# A minibinder against an SCP2 sterol-binding domain

The target was an SCP2 sterol-binding domain-containing protein from Actinomycetota.

Target sequence: MAESVQEFFKELPGRADQSKTAGMNNSYLFDIEGAGQWLVAVEDGTVNVSEGGGDADTTITTSEETMMAVVRGEQNPTTAYMTGKLKIKGDMGAAMKLQKLF

Starting binder sequence: SEEEEASRAAERQLLRNIDEVAENLKEQLESQPVSEEIKEKVDEFFERQKNRVRRVAQRKGKLNEESQERIADRFWERLEELFDVIERKRREQ

Predicted starting complex, target first:
């Protein structure tokens, strides 16, 4: 189980559920306040992660606390967005698939 | 009271985020050849979602965490349905 945002993103490519991510062709920039930035590209069940900023279909901005709650299954990411704990900019279609990564 | 202030703040946040999603979707649709019927359906959809937030806030006078989560889950489910309709209509054009 990931104990930090850094550990989560490091382990994500190997831990993502291929059945949930099949059919996805989306890219995300995760801007985690207090922790850093990660680029996540999902291509038909294959998840690739690189540390650092860049271009993506959708930018997700949130706190380290909220991100860890999402990672632990304690916070639904779409609810986090609607209640202001998470900001989303860009492709809304990609944003709607966000919880498949968790 | 603190509870009333928190409820009004929650209402404002939900309404602003619904508007944010609406703005984002409309910007995406501007780059696509979609009919005025679809644009009107999109506008009506977001107005209905905002009205639901307002009604819950008015009836109880408080938007608690459970209500906020329920509103968010329903909004997202309906938004997925709207996207499906939009894609179907685009293919029929």
């Amino acid at each position: 189980m990931a104990e930090s945002v850094q550990e989560f993103f490091k382990e994500l490519p190997g831990r993502a559920d291929q059945s949930k991510t099949a059919g996805m062709n989306n890219s995300y920039l995760f801007d985690i306040e207090g922790a850093g930035q990660w680029l996540v590209a999902v291509e038909d069940g294959t998840v690739n992660v690189s540390e650092g900023g860049g271009d993506a279909d959708t930018t997700i901005t949130t706190s380290e606390e909220t991100m860890m709650a999402v990672v632990r299954g304690e916070q639904n990411p779409t609810t986090a967005y609607m209640t202001g704990k998470l900001k989303i900019k860009g492709d809304m279609g990609a944003a709607m698939k966000l919880q498949k990564l968790f | 009271s603190e509870e009333e202030e928190a409820s009004r703040a929650a209402e404002r946040q939900l309404l602003r985020n619904i508007d944010e999603v609406a703005e984002n979707l409309k910007e995406q649709l501007e780059s696509q050849p979609v009919s005025e019927e679809i644009k009107e359906k999109v506008d009506e959809f977001f107005e209905r979602q905002k009205n639901r937030v307002r009604r819950v806030a008015q009836r109880k006078g408080k938007l608690n965490e459970e209500s906020q989560e329920r509103i968010a889950d329903r909004f997202w489910e309906r938004l997925e349905e709207l996207f499906d309709v939009i894609e179907r209509k685009r293919r029929e054009q």

All structures and binding outcomes described here were computed rather than measured.

## The edges of the interface

The first candidate changed the binder's Glu27 to Arg, at a helix 1 position with no steady target contact. Predicted binding stayed put. Arginine found no partner either, which probably explained why reversing the charge mattered so little. The starting design remained the parent, the best design so far and the basis for the next candidate.

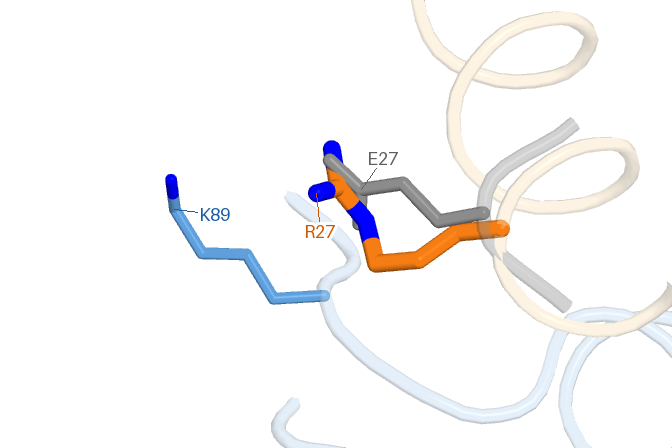
Glu27 to Arg near the target's Lys89, with the old side chain in gray, the new one in orange and target residues in blue. Dashes in these pictures mark polar contacts in a single prediction; a bond that most other predictions lack is treated as absent in the text.

On helix 3, Glu65 to Gln altered a residue that grazed the target's Lys85. Next to the parent, this candidate was predicted to bind about equally well. Gln65 had no steady contact. Elsewhere, binder Asn24 and Gln28 gained hydrogen bonds to the target's backbone while Asn17 and Glu20 lost theirs to its Tyr81, perhaps an even trade. The mutation was not kept.

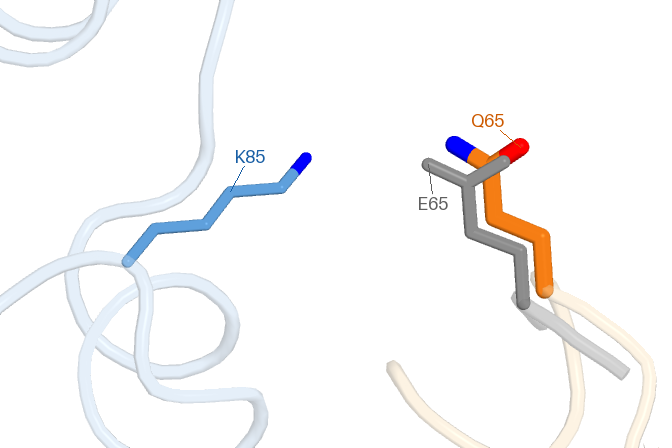
Glu65 to Gln, with the target's Lys85.

## Around the target's Tyr81, Met82 and Met96

Asn17 to Thr and Phe83 to His came together. On helix 1, Asn17 had hydrogen-bonded to the backbone of the target's Tyr81 and Met82 and rested against Met82. On helix 3, Phe83 had lain against the target's Met92, Gly93 and Met96. In this candidate, the modelled association was stronger than in the parent, and both mutations were carried forward.

Thr17 kept the bond to Met82 and packed against both Tyr81 and Met82, while His83 retained Met96. Binder Gln13 also reached the target's Thr83. Threonine, with a hydroxyl and a methyl, may have suited a spot offering both backbone and nonpolar side chains, but neither mutation was tested alone.

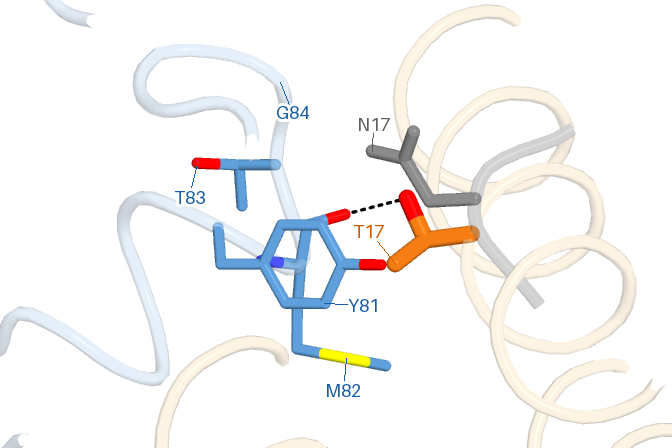
Asn17 to Thr, with the target's Tyr81, Met82, Thr83 and Gly84.

Glu20 to Lys replaced a helix 1 residue that hydrogen-bonded to the target's Tyr81. The candidate was expected to bind more weakly than the parent and was set aside. Lys20 made no steady contact, and binder Trp76 lost touch with the target's Met82. The missing bond may have contributed, as may a positive charge placed near the target's Lys87.

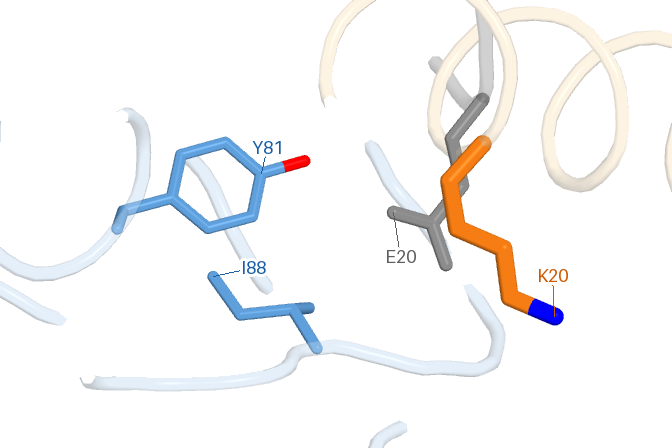
Glu20 to Lys, with the target's Tyr81 and Ile88.

Glu80 to Leu, on helix 3, changed a side chain lying against the target's Met96. Computed binding held about level, and the parent stood. Leucine made the same contact, suggesting that glutamate's aliphatic stem already supplied what the methionine needed.

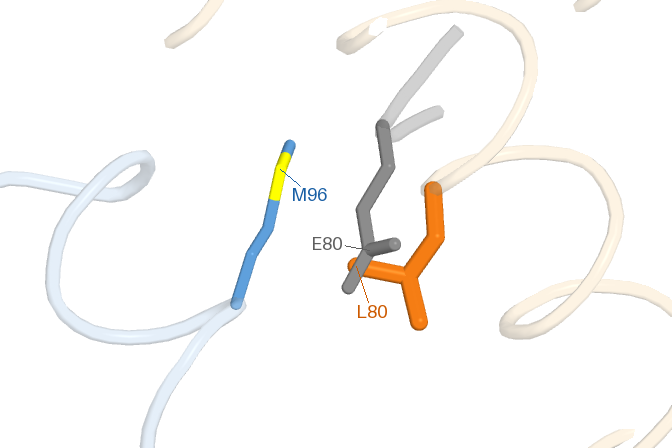
Glu80 to Leu, with the target's Met96.

The next candidate paired Gln28 to Glu with Glu69 to Ile. Gln28, on helix 1, had brushed the target's Gly90, Asp91 and Met92, and Glu69, on helix 3, had packed against its Thr79. Beside the parent, the pair was predicted to bind about as well and was not adopted. Glu28 only grazed Met92 and Ile69 only grazed Thr79, so the original contacts had apparently contributed little.

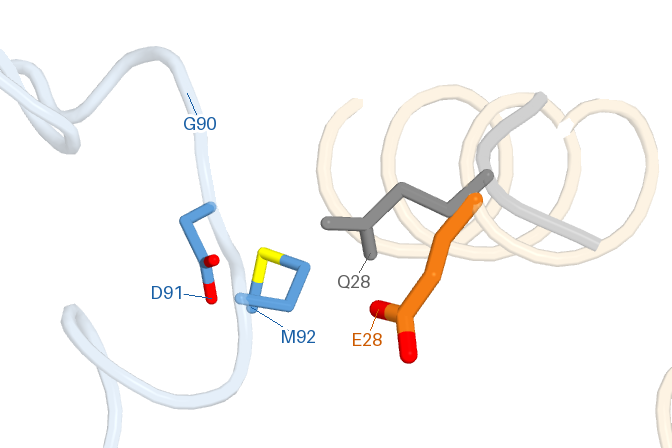
Gln28 to Glu, with the target's Gly90, Asp91 and Met92.

Leu79 to Pro altered another helix 3 residue that rested on the target's Met96. The modelled association was far weaker than the parent's, and the mutation was dropped. Pro79 scarcely reached Met96, and binder His83 lost it too. Proline lacks the backbone NH needed for helical hydrogen bonding, so it probably distorted the helix besides removing leucine's nonpolar bulk.

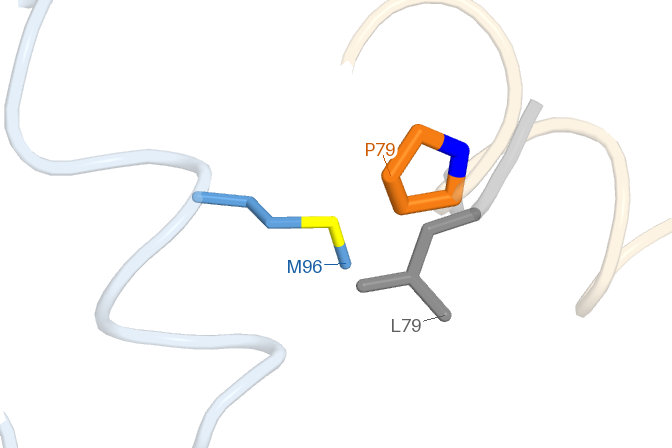
Leu79 to Pro, with the target's Met96.

## Helix 3 beside the target's Thr79

Asp73 to Asn removed the charge from a residue that, in this parent, only brushed the target's Asn76. The candidate was expected to bind more tightly, and it became the parent. Asn73 lightly touched the target's Asn76, Thr78 and Thr79, while binder Gln28, well away on helix 1, gained a hydrogen bond to the target's Asp91. A neutral amide may have been easier than a carboxylate to shield from water here, though such light contacts did not fully explain the gain.

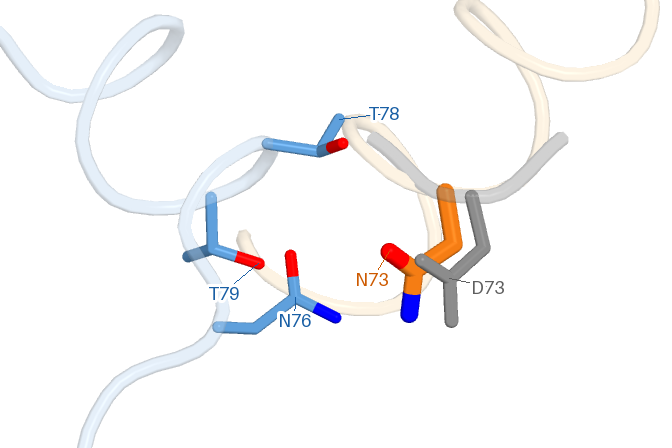
Asp73 to Asn, with the target's Asn76, Thr78 and Thr79.

Ala72 to Tyr enlarged a residue nestled against the target's Thr79 and Met82. Predicted binding fell sharply, and alanine stayed. Tyr72 kept both contacts and added the target's Thr83. On helix 1, Glu27 gained a salt bridge with the target's Lys89 and Asn24 packed against that lysine, while Gln13 lost the target's Gly84. The ring probably did not fit alanine's space and shifted the binder, at a cost the added contacts could not repay.

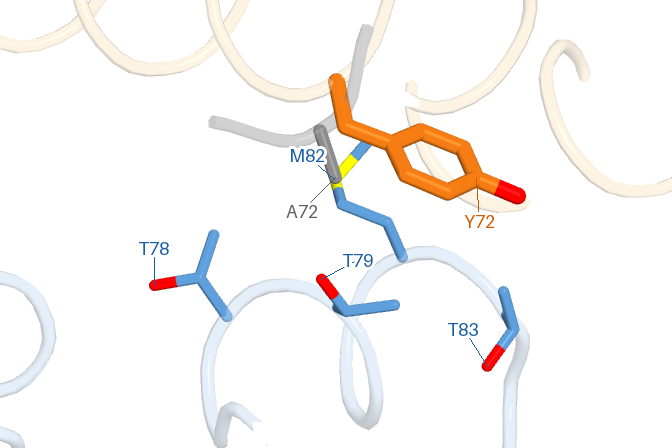
Ala72 to Tyr, with the target's Thr78, Thr79, Met82 and Thr83.

## Along helix 1

Ser31 to Lys changed a residue with no steady target contact. Compared with the parent, the candidate was predicted to bind about equally well and was not kept. Lysine likewise reached nothing, presumably lying too far from the target to matter. Binder His83 lost a contact it had by then formed with the target's Gly93, at no evident cost.

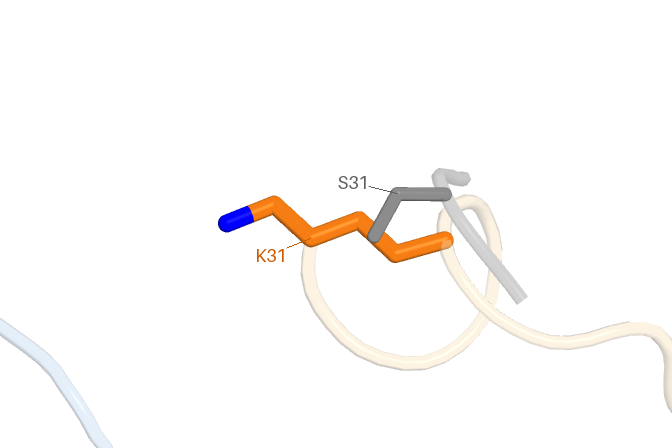
Ser31 to Lys, with no target residue near enough to be drawn.

Val21 to Thr swapped a methyl for a hydroxyl on a side chain packed against the target's Tyr81 and Met92. The modelled association was far stronger than in the parent, and this candidate took its place.

Thr21 hydrogen-bonded to Tyr81. Around it, binder Asn24 gained contact with the target's Lys89, Ala72 gained its Thr78, and Trp76 exchanged its Met82 for Met92. Threonine has nearly the shape of valine, so it likely gave the tyrosine a polar partner without crowding it, letting both helices settle against the target.

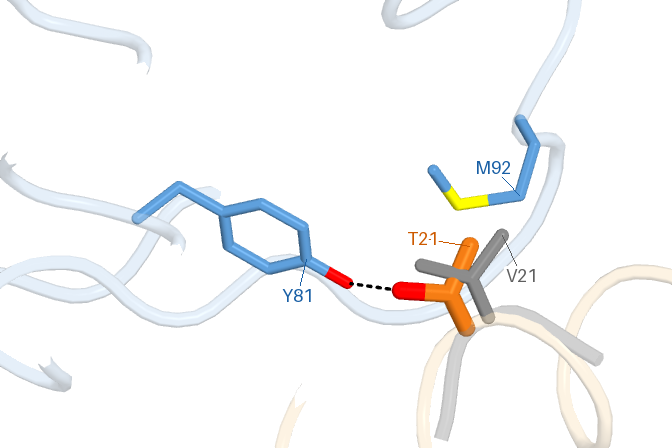
Val21 to Thr, with the target's Tyr81 and Met92.

Glu27 to Asp shortened a side chain that still had no steady partner. The candidate was expected to bind about as tightly as the parent, which was retained. Aspartate also made no steady contact, consistent with a position facing mostly solvent.

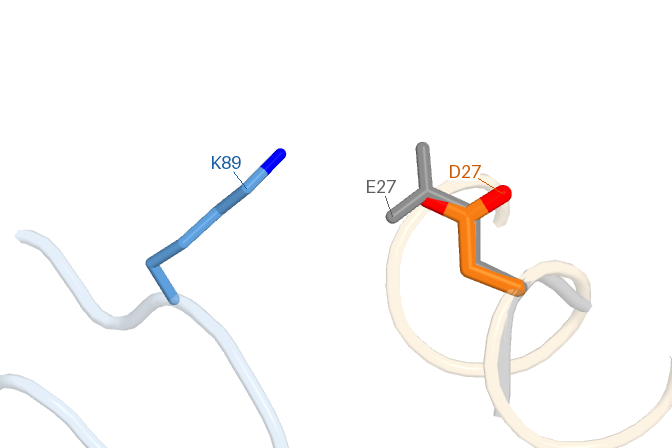
Glu27 to Asp, near the target's Lys89.

Gln28 to Glu was then tried alone. In this parent, Gln28 packed against the target's Asp91 and hydrogen-bonded both to it and to the backbone of the target's Met92. Computed binding barely moved, and glutamine stayed. Glu28 kept the backbone bond but set a negative charge beside Asp91. Water may have softened the repulsion, and the bond to Asp91 appeared dispensable.

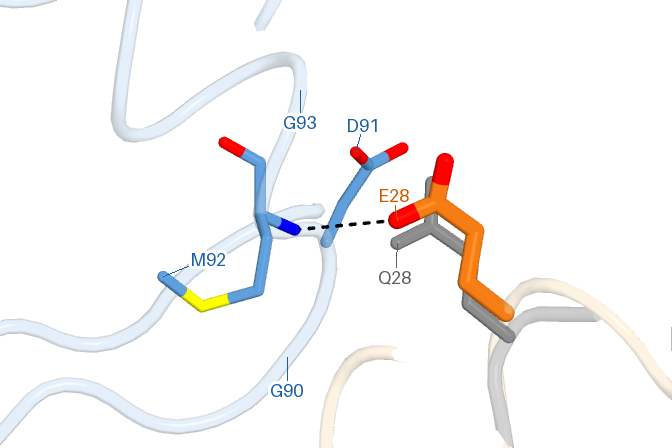
Gln28 to Glu, with the target's Gly90, Asp91, Met92 and Gly93.

## The polar rim

Glu27 to Asp returned alongside Asn73 to His. Glu27 had no steady contact, and Asn73 skimmed the target's Asn76, Thr78 and Thr79. Next to the parent, the pair was predicted to bind about as well and was not adopted. Asp27 remained free and His73 skimmed the same three residues, though binder Ala72 lost the target's Thr79. Histidine, polar and mostly uncharged, seemed an adequate stand-in for asparagine.

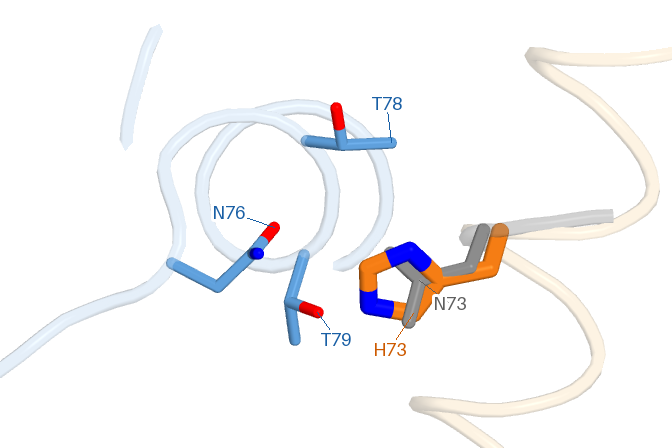
Asn73 to His, with the target's Asn76, Thr78 and Thr79.

Glu20 to Asp shortened a residue that now only grazed the target's Lys87. The modelled association was about as strong as in the parent, which stood. Asp20 had no steady contact, and binder Thr17 gained a hydrogen bond to the backbone of the target's Tyr81. Unlike lysine earlier, aspartate preserved the negative charge, and with Thr21 engaging Tyr81, glutamate's reach was perhaps unnecessary.

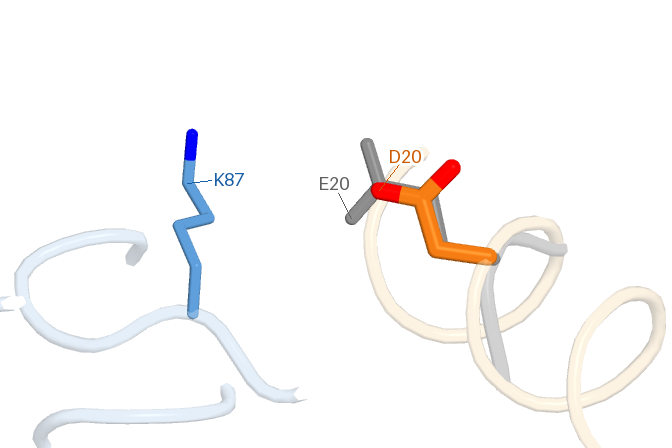
Glu20 to Asp, with the target's Lys87.

Glu69 to Arg reversed the charge of a residue lightly touching the target's Asn76 and Thr79. The candidate was expected to bind about as tightly as the parent and was passed over. Arg69 packed against Thr79 while binder Ala72 lost that contact, so one may simply have replaced the other.

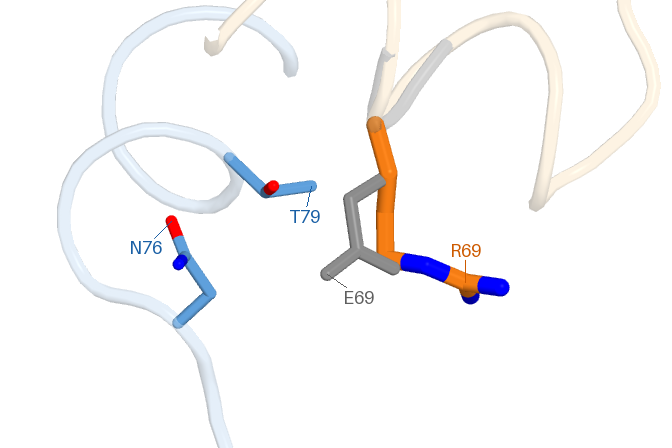
Glu69 to Arg, with the target's Asn76 and Thr79.

Gln28 to Glu was next combined with Gln68 to Glu. Gln28 bonded to the target's Asp91 and Met92 backbone, and Gln68, on helix 3, brushed its Thr83. Predicted binding stayed about the same, and neither mutation was kept. Glu28 again held the backbone bond while lying near Asp91's like charge, and Glu68 packed against Thr83. Both sites were probably exposed enough to accommodate a charge.

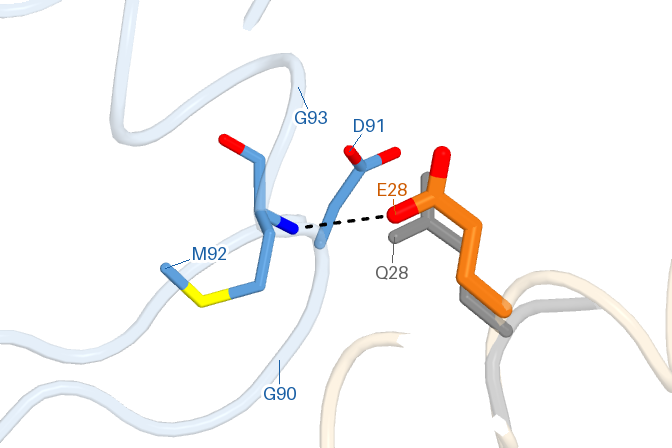
Gln28 to Glu, with the target's Gly90, Asp91, Met92 and Gly93.

## The middle of helix 3

Ala72 to Tyr was paired with Trp76 to Leu. Ala72 sat against the target's Thr78, Thr79 and Met82, while Trp76 spanned its Thr78, Tyr81, Ile88, Met92 and Met96. Compared with the parent, the candidate was predicted to bind far worse and was discarded. No reliable bound arrangement emerged, so new contacts could not be assigned. Leucine probably could not cover the indole's broad footprint, but Tyr72 had already fared badly alone, leaving the cost of losing tryptophan unknown.

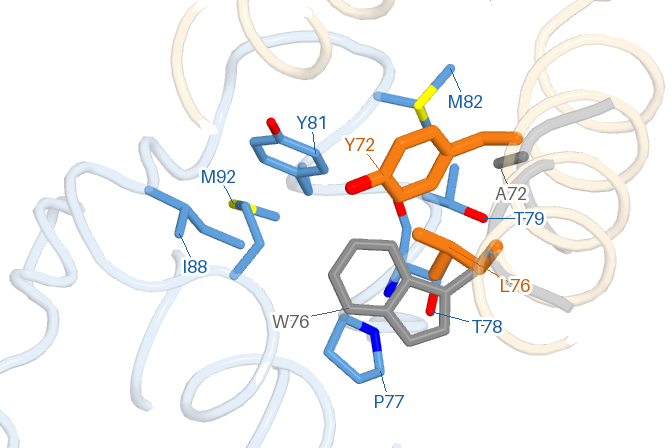
Trp76 to Leu and Ala72 to Tyr, laid onto the parent's pose, with the target's Pro77, Thr78, Thr79, Tyr81, Met82, Ile88 and Met92.

Glu69 to Trp came with Ala72 to Gln. Glu69 had grazed the target's Asn76 and Thr79, and Ala72 lay against its Thr78, Thr79 and Met82. The modelled association was far weaker than in the parent, which was retained. Trp69 scarcely touched Thr79, and Gln72 contacted Thr79 and Met82. Binder Ile18 lost the target's Met82, and Trp76 lost its Met92. Crowding at position 72 would fit the tyrosine results, although Trp69 may have shared the blame.

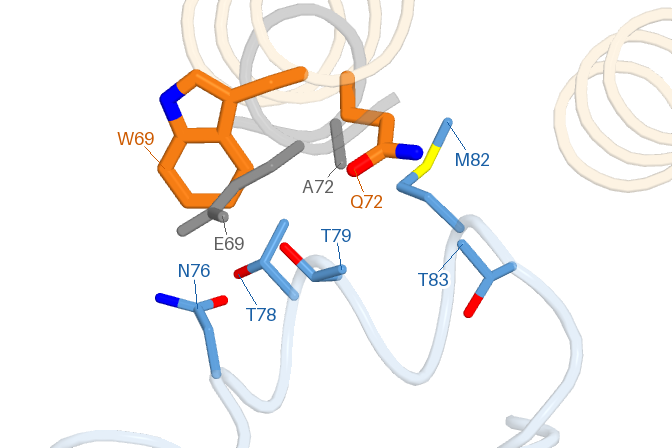
Ala72 to Gln and Glu69 to Trp, with the target's Asn76, Thr78, Thr79, Met82 and Thr83.

## The complex as a whole

The best design carried Asn17 to Thr, Val21 to Thr, Asp73 to Asn and Phe83 to His. It was predicted to bind far better than the starting design, with a confidently modelled interface.

Final binder sequence: SEEEEASRAAERQLLRTIDETAENLKEQLESQPVSEEIKEKVDEFFERQKNRVRRVAQRKGKLNEESQERIANRFWERLEELHDVIERKRREQ

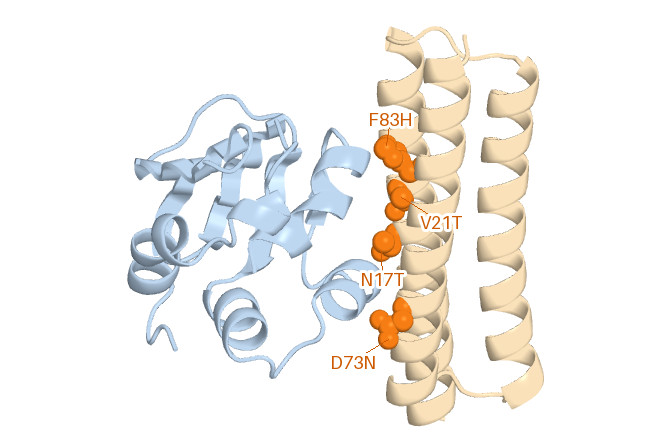
The final complex, with the target in pale blue, the binder in pale orange and the side chains that differ from the start as orange spheres.

## What the target wants

The predictions favored nonpolar cover for the target's methionines. Binder Leu14, Ile18 and Phe75 gathered around Met82, and Leu79, Glu80 and His83 lay on Met96. The large aromatic Trp76 stretched from the target's Thr78 and Tyr81 to its Ile88, Met92 and Met96. Most of these roles were inferred from contacts rather than isolated mutations.

Beside the target's Tyr81, the predictions favored small hydroxyl-bearing residues, most clearly Thr21. Thr17, which bonded to the target's Met82 backbone, was supported only jointly with His83. Binder Asn24 and Gln28 added hydrogen bonds to the backbone of the target's Ile88 and Met92. Position 72 fared best as a small alanine, and position 73 as a neutral polar residue.

The predictions disfavored bulk at binder position 72, proline at 79 and lysine at 20. The substitutions tried at 27, 28, 31, 65, 68 and 80, and isoleucine or arginine at 69, left predicted binding about unchanged.